The target is the flagellar FliJ protein from Nitrospirota.

Target sequence: MKLDAVRRYRAQVEDLLRMDLLHARQNLQDAESAYQALDEQARMTAERYVAKASSGIVLEEFLEWQVTCDAEAVLLTQAWQAECRCREEWHQKQQELQLAMQERRTLDRLAERLRQQQRVIQYRAEQSQMDESARRTSGISRSHNS

Starting minibinder sequence: MSKKEQQIENLEMVAEVYKEQGKEEKAEDLLEIIEAAKKSSPKEAKEIAQRKIDEIESKFGFVLDPGIINLKAMVKVL

Predicted complex (target, then binder):
Amino acid sequence: MKLDAVRRYRAQVEDLLRMDLLHARQNLQDAESAYQALDEQARMTAERYVAKASSGIVLEEFLEWQVTCDAEAVLLTQAWQAECRCREEWHQKQQELQLAMQERRTLDRLAERLRQQQRVIQYRAEQSQMDESARRTSGISRSHNS
Amino acid sequence: MSKKEQQIENLEMVAEVYKEQGKEEKAEDLLEIIEAAKKSSPKEAKEIAQRKIDEIESKFGFVLDPGIINLKAMVKVL
């Protein structure tokens, strides 16, 4: 397999990882926003209850409030766990992309060294052809007599 | 009825509900605070409630729990 084919394959892998990272970042942002919205709701729920409790609250009102608090607490926990999963995925994709970029750069450096080596070889071959042509043009009779 | 007495009655109601729901550890924790607050001045009772809130929130952050929220009501009123 030629180096250019491997380099093209690695560039494709890097491009796919960039897309995966963009999706992971958006998923993390969505999960952060969802958690923040639920956290704000829970804090407002708590503030409303504090205001009611400050003036007294009867058992029926407390039990209704407890149902609300329990439901909101479950949603908060679920949203926090979802955010944590998204953050782990985003971190993982960052690491995968960094490794893929380093691998591509290594191949690019190798390709440049090989191009320079090929240029030297070509330059030497062209110089040898010029020397051979000059020798034939001017020296054919000299090599026969001298 | 004093502000402290009203808040203690609210907390006693919460502790009783926890017991009925089988949440014995929460009920016992709250009753301990209630008994300390009964023996205390309103200022001391406020400090007791605040210390418990701080203890919980230092470990877990904001918690949407009726016991903690009622302790916050006590702090606000006293």
């Amino acid at each position: 397999m030629k180096l250019d084919a491997v380099r093209r394959y690695r560039a494709q892998v890097e491009d796919l990882l960039r897309m995966d990272l963009l999706h992971a970042r958006q998923n993390l942002q969505d999960a952060e926003s969802a958690y923040q919205a639920l956290d704000e709701q829970a804090r407002m729920t708590a503030e409303r209850y504090v205001a009611k409790a400050s003036s007294g609250i009867v058992l029926e009102e407390f039990l209704e409030w407890q149902v609300t608090c329990d439901a909101e607490a479950v949603l908060l926990t679920q949203a926090w766990q979802a955010e944590c999963r998204c953050r782990e995925e985003w971190h993982q994709k960052q690491q995968e992309l960094q490794l893929a970029m380093q691998e591509r750069r290594t191949l690019d450096r190798l390709a440049e060294r090989l191009r320079q080596q090929q240029r030297v070889i070509q330059y030497r071959a062209e110089q040898s052809q010029m020397d051979e042509s000059a020798r034939r043009t001017s020296g054919i009779s000299r090599s026969h007599n001298s | 009825m004093s502000k402290k007495e009203q808040q203690i009655e609210n907390l006693e109601m919460v502790a009783e509900v926890y017991k009925e729901q089988g949440k014995e550890e929460k009920a016992e924790d709250l009753l301990e605070i209630i008994e300390a607050a009964k023996k205390s001045s309103p200022k001391e009772a406020k400090e007791i409630a605040q210390r418990k809130i701080d203890e919980i929130e230092s470990k877990f952050g904001f918690v949407l729990d009726p016991g903690i929220i009622n302790l916050k009501a006590m702090v606000k009123v006293l």

All structures and binding outcomes here are predictions, with no experiment behind them.

## Trial 1

The edits p.Gln7Leu and p.Phe62Met were made together on the starting design, the first parent. Gln7, in binder helix 1, hydrogen-bonded to the backbone of target Ala53, while Phe62, in a binder loop, lay against target Ala42, Arg43 and Ala46. Computed binding went down, and the complex could not be modelled reliably. Leucine cannot make that side-chain hydrogen bond and methionine has no ring, so either edit could have been responsible.

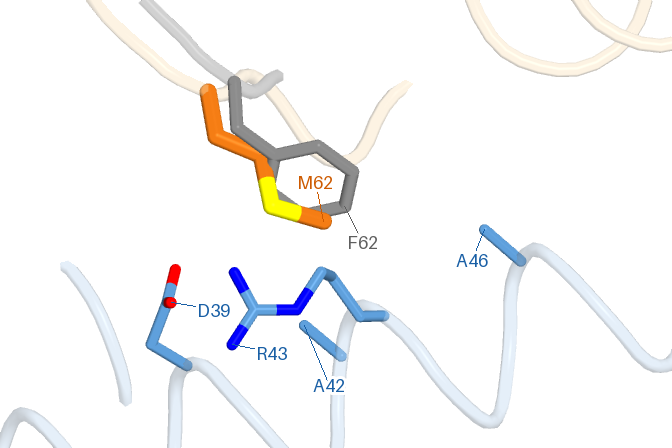
The p.Phe62Met edit beside target Asp39, Ala42, Arg43 and Ala46, with the old side chain gray, the new one orange and target residues blue. In every panel, a dashed line is a polar contact in that particular model; a bond that most other predictions lack is treated as absent in the text.

## Trial 2

The edit p.Leu64Arg replaced a loop leucine that rested on target Ala42, Cys69 and Glu72. Computed binding fell, and the binder's placement became uncertain. Although arginine might have paired with Glu72, this partly nonpolar patch probably suited a compact hydrocarbon better.

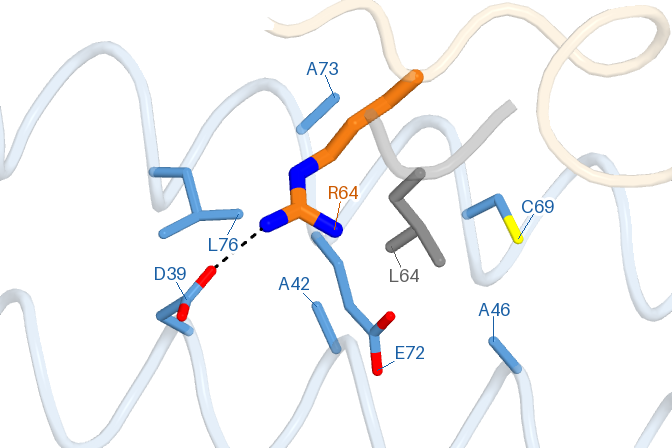
The p.Leu64Arg edit near target Ala42, Cys69 and Glu72.

## Trial 3

In helix 1, p.Met13Phe altered a residue touching Leu59 and the target's own Phe62. The result was lower computed binding, with no dependable structure. A rigid ring may have fitted poorly where methionine could bend around its neighbours.

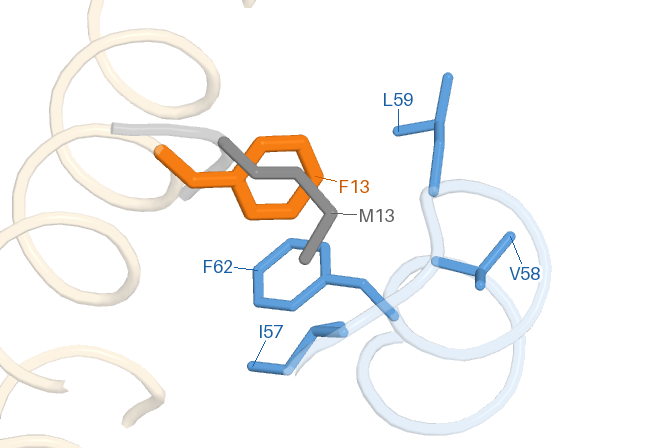
The p.Met13Phe edit beside target Leu59 and Phe62.

## Trial 4

On its own, p.Phe62His exchanged the binder ring lying on target Ala42, Arg43 and Ala46. Computed binding dropped, and the docking was unresolved. Histidine is smaller and more polar, and probably made a poorer cover for two alanine methyl groups.

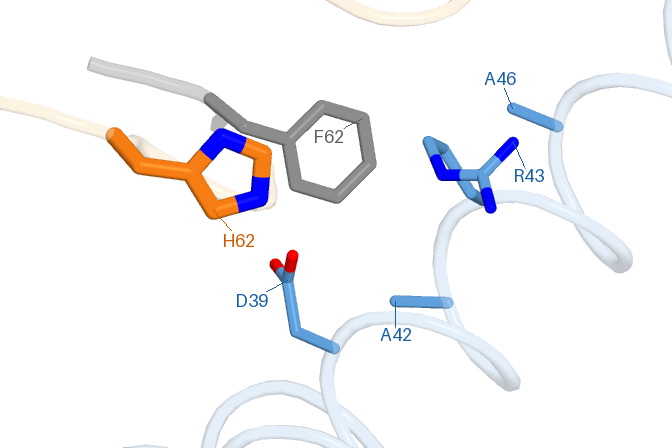
The p.Phe62His edit beside target Ala42, Arg43 and Ala46.

## Trial 5

The edit p.Ala36Lys lay in binder helix 2, where the alanine had no consistent contact with the target. Computed binding went up, and this design became the parent. The lysine made no lasting contact either, so the interface did not explain the gain.

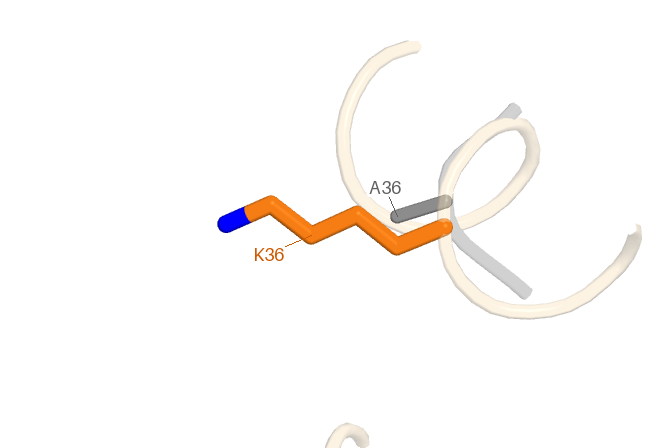
The p.Ala36Lys edit, with no target residue close enough to draw.

## Trial 6

With p.Phe62Leu, the binder's ring over target Ala42, Arg43 and Ala46 gave way to a branched side chain. Computed binding fell sharply, and no trustworthy arrangement emerged. Since leucine is also hydrophobic, the ring's size and flat face probably mattered too.

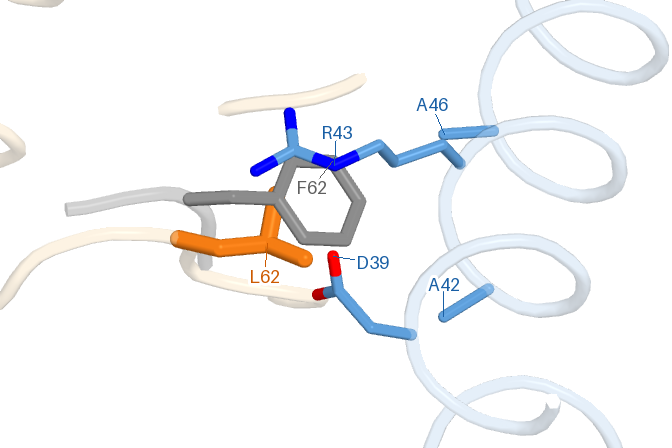
The p.Phe62Leu edit beside target Ala42, Arg43 and Ala46.

## Trial 7

This trial paired p.Lys23Gln with p.Ala73Asn. Lys23, in a binder loop, only grazed target Gln66, whereas Ala73 in helix 4 sat against target Val50 and Ala53. Computed binding declined, leaving the binding mode in doubt. A larger, polar asparagine may have crowded that nonpolar contact, but its effect could not be separated from the loop edit.

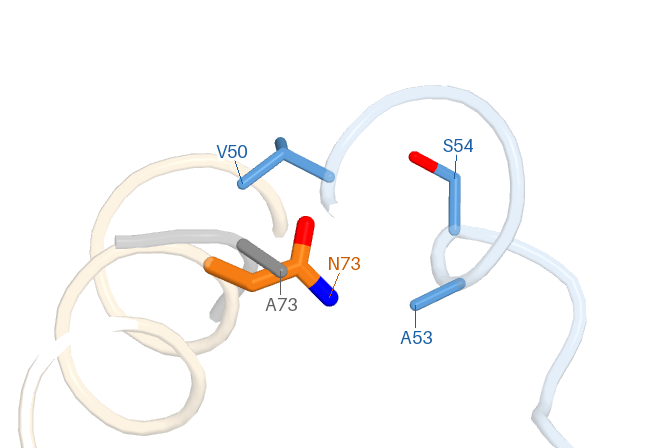
The p.Ala73Asn edit near target Val50, Ala53 and Ser54.

## Trial 8

Next, p.Val17Leu was combined with p.Phe62Asn. Val17 in helix 1 touched target Phe62 and Leu63, and the binder's Phe62 covered target Ala42, Arg43 and Ala46. There was a large drop in computed binding, and the model was too uncertain to read contacts from. Losing the ring to a small polar amide was a plausible cause, though the bulkier leucine may have contributed.

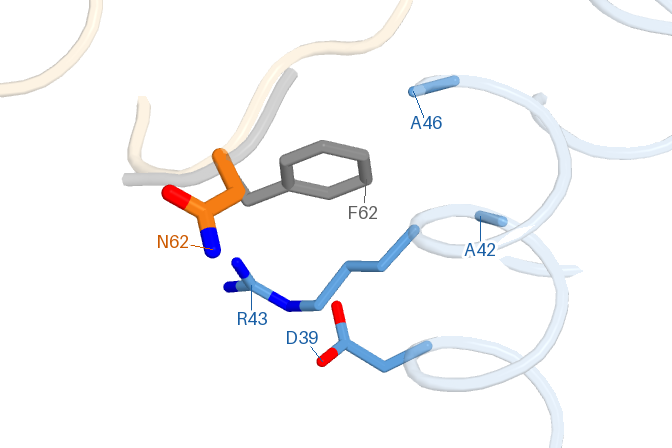
The p.Phe62Asn edit, laid onto the earlier design's pose, near target Ala42, Arg43 and Ala46.

## Trial 9

The edit p.Pro66Met changed a helix 4 proline that, in this parent, touched only target Phe62. Computed binding rose, and the edit was carried forward. Methionine reached target Tyr49, Phe62, Trp65, Gln66 and Cys69, although binder Ile69 lost contact with Trp65. The long, flexible side chain probably filled an aromatic-lined space that proline had left open.

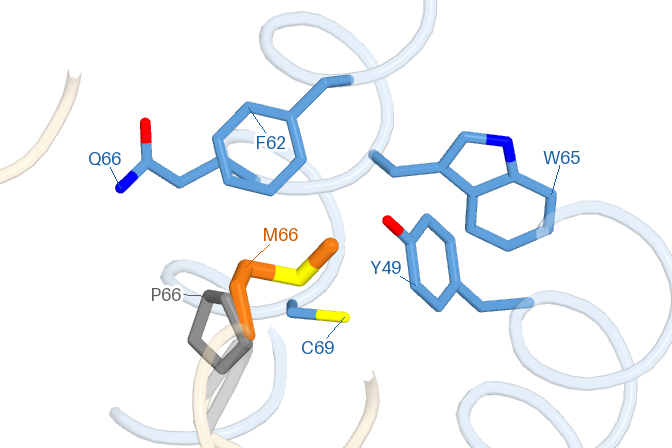
The p.Pro66Met edit among target Tyr49, Phe62, Trp65, Gln66 and Cys69.

## Trial 10

Early in helix 1, p.Gln6Tyr replaced a glutamine lying against Ser55 and Gly56, where a target helix runs into a loop. Computed binding went down. Tyrosine kept Gly56 and hydrogen-bonded to the backbone of target Ile57, but the Ser55 contact disappeared, as did the hydrogen bond from binder Gln21 to target Gln66. The new bond apparently did not make up for these losses.

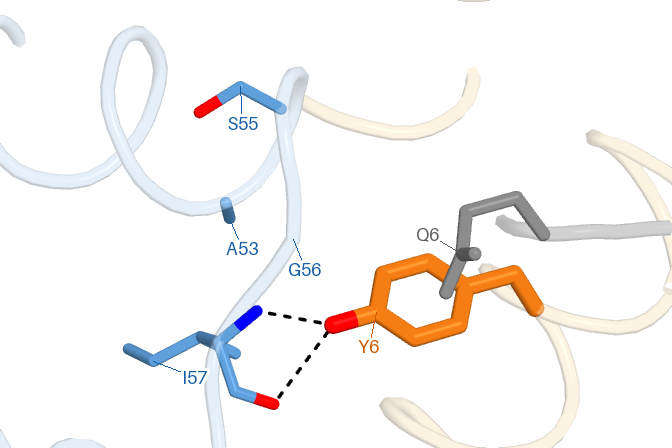
The p.Gln6Tyr edit near target Ser55, Gly56 and Ile57.

## Trial 11

The same glutamine, beside target Ser55 and Gly56, was changed by p.Gln6Leu. This also lowered computed binding. Leucine touched only Gly56. Both replacements had given up Ser55, suggesting that a flexible, polar side chain suited this turn better than a more hydrophobic one.

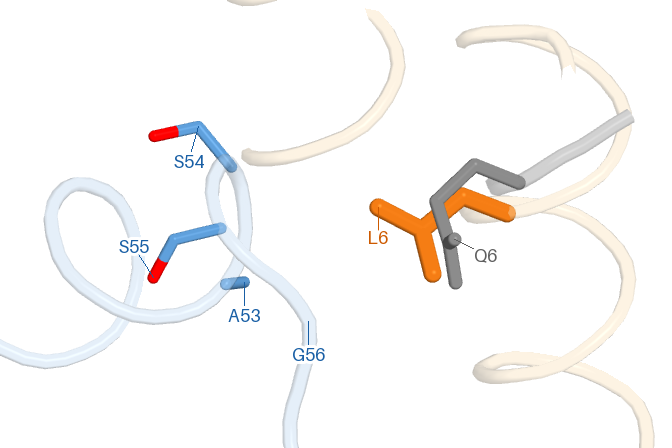
The p.Gln6Leu edit near target Ser55 and Gly56.

## Trial 12

The edit p.Met66Ser shortened the binder side chain that spanned target Tyr49, Phe62, Trp65, Gln66 and Cys69. Computed binding decreased. Serine still touched Phe62 and hydrogen-bonded to Gln66, but reached none of the others, and binder Gln6 lost target Gly56. As with proline, a short side chain probably left the space underfilled, which suggested that methionine's advantage lay in its reach.

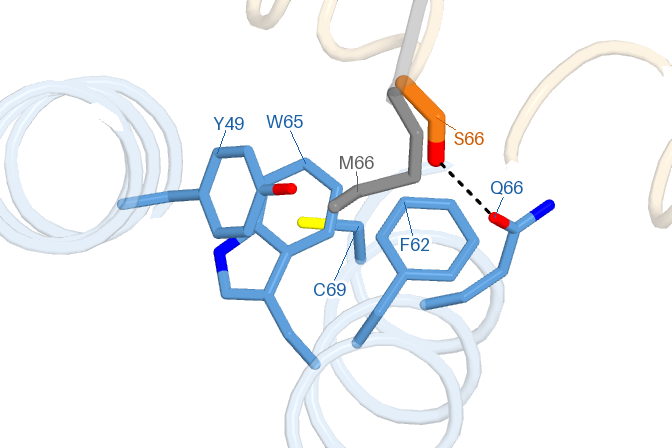
The p.Met66Ser edit among target Tyr49, Phe62, Trp65, Gln66 and Cys69.

## Trial 13

With p.Phe62Trp, the binder ring on target Ala42, Arg43 and Ala46 was enlarged. Computed binding went down. Tryptophan stayed on Ala42 and Arg43 but no longer met Ala46. With smaller and larger replacements both faring worse, the site seemed to favor phenylalanine's particular shape.

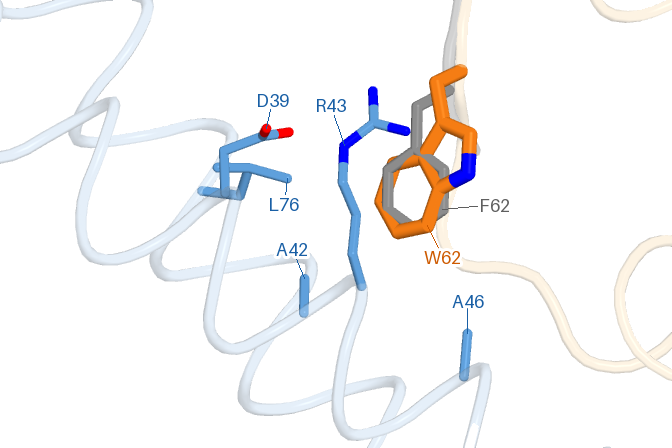
The p.Phe62Trp edit beside target Ala42, Arg43 and Ala46.

## Trial 14

The edit p.Gln7Arg replaced a helix 1 glutamine that, in this parent, hydrogen-bonded to the backbone of both target Ala53 and Ser54. Computed binding dropped steeply. Arginine kept the Ala53 bond but merely rested against Ser54. Binder Asn10 also lost its bond to Ala53, and Gln6 its contact with Gly56. The longer, charged side chain probably disturbed the fit of its neighbours around the end of the target helix.

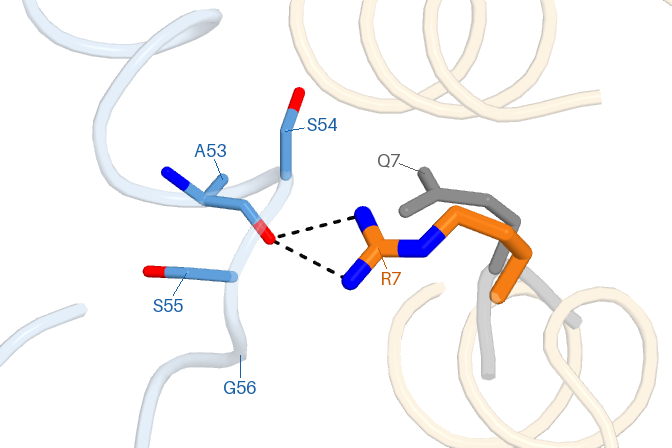
The p.Gln7Arg edit near target Ala53, Ser54, Ser55 and Gly56.

## Trial 15

Here p.Leu31Glu accompanied p.Ile69Leu. Leu31 in helix 2 had no regular contact with the target, while Ile69 in helix 4 lay on target Ala46 and Tyr49. Computed binding went up, and both edits passed into the parent. Leu69 kept those partners and added target Val50, whereas Glu31 stayed clear of the interface. Binder Gln6 lost target Gly56, and binder Lys76 lost Val50. Leucine's different branching may have fitted better, but neither edit was tried alone, so the credit could not be assigned.

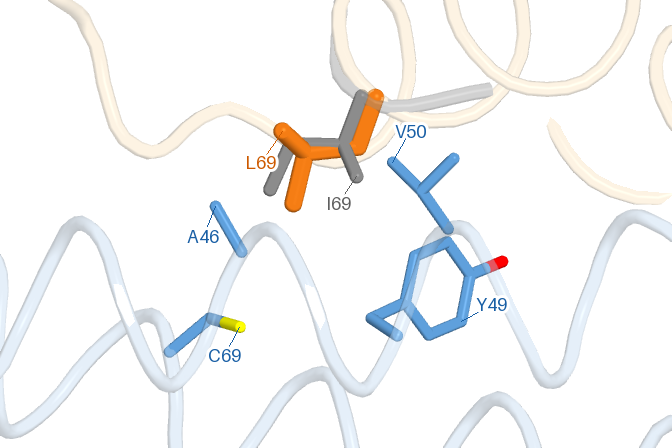
The p.Ile69Leu edit beside target Ala46, Tyr49 and Val50.

## Trial 16

In helix 1, p.Asn10Ser shortened a residue that hydrogen-bonded to the backbone of target Ala53. Computed binding was essentially unchanged, and the parent was retained. Serine lacked that bond and only brushed target Ile57. The bond therefore seemed dispensable, perhaps because binder Gln7 held the same stretch of backbone.

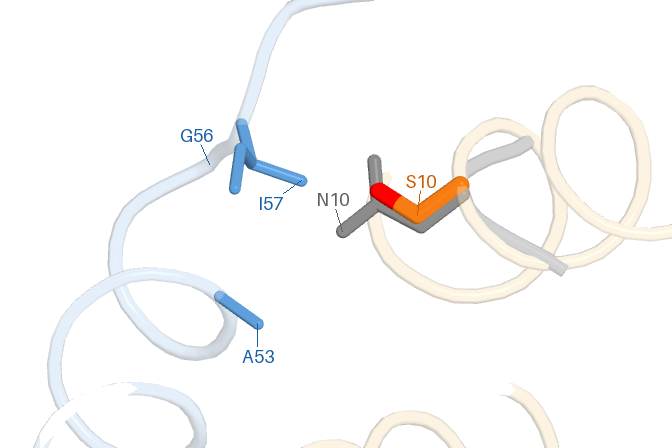
The p.Asn10Ser edit near target Ala53, Gly56 and Ile57.

## The final design

The best design came from trial 15 and carried p.Leu31Glu, p.Ala36Lys, p.Pro66Met and p.Ile69Leu. Its computed binding was far above that of the start, and its interface was predicted with confidence.

Final sequence: MSKKEQQIENLEMVAEVYKEQGKEEKAEDLEEIIEKAKKSSPKEAKEIAQRKIDEIESKFGFVLDMGILNLKAMVKVL

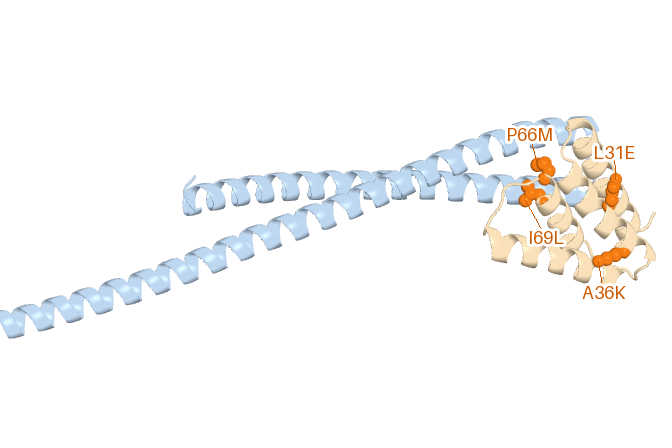
The final complex, with the target pale blue, the binder pale orange and the side chains that differ from the start as orange spheres.

## What this target wants

The predictions favored a largely hydrophobic interface with a few hydrogen bonds. In the binder's loop, that meant phenylalanine at 62 over target Ala42, Arg43 and Ala46, with leucine at 64 beside it. In helix 4, they favored a long, flexible methionine at 66 among the target's aromatic rings. Leu69 and the small Ala73 covered target Val50 and its neighbours, though neither position was tested alone.

In helix 1, binder Met13, Val14 and Val17 gathered around target Phe62, and glutamine was preferred at 6 and 7, the latter bonding to the backbone of target Ala53 and Ser54. Position 10 tolerated serine. Binder Gln21 and Asn70 bonded to target Gln66 and Tyr49 respectively, and binder Val77 touched Ser54, but none of the three was varied. Away from the interface, lysine at 36 helped for reasons the contacts did not reveal.

The predictions argued against replacing the binder's Phe62, even with another ring, and against a short side chain at 66, arginine at 7 or 64, phenylalanine at 13, and leucine or tyrosine at 6.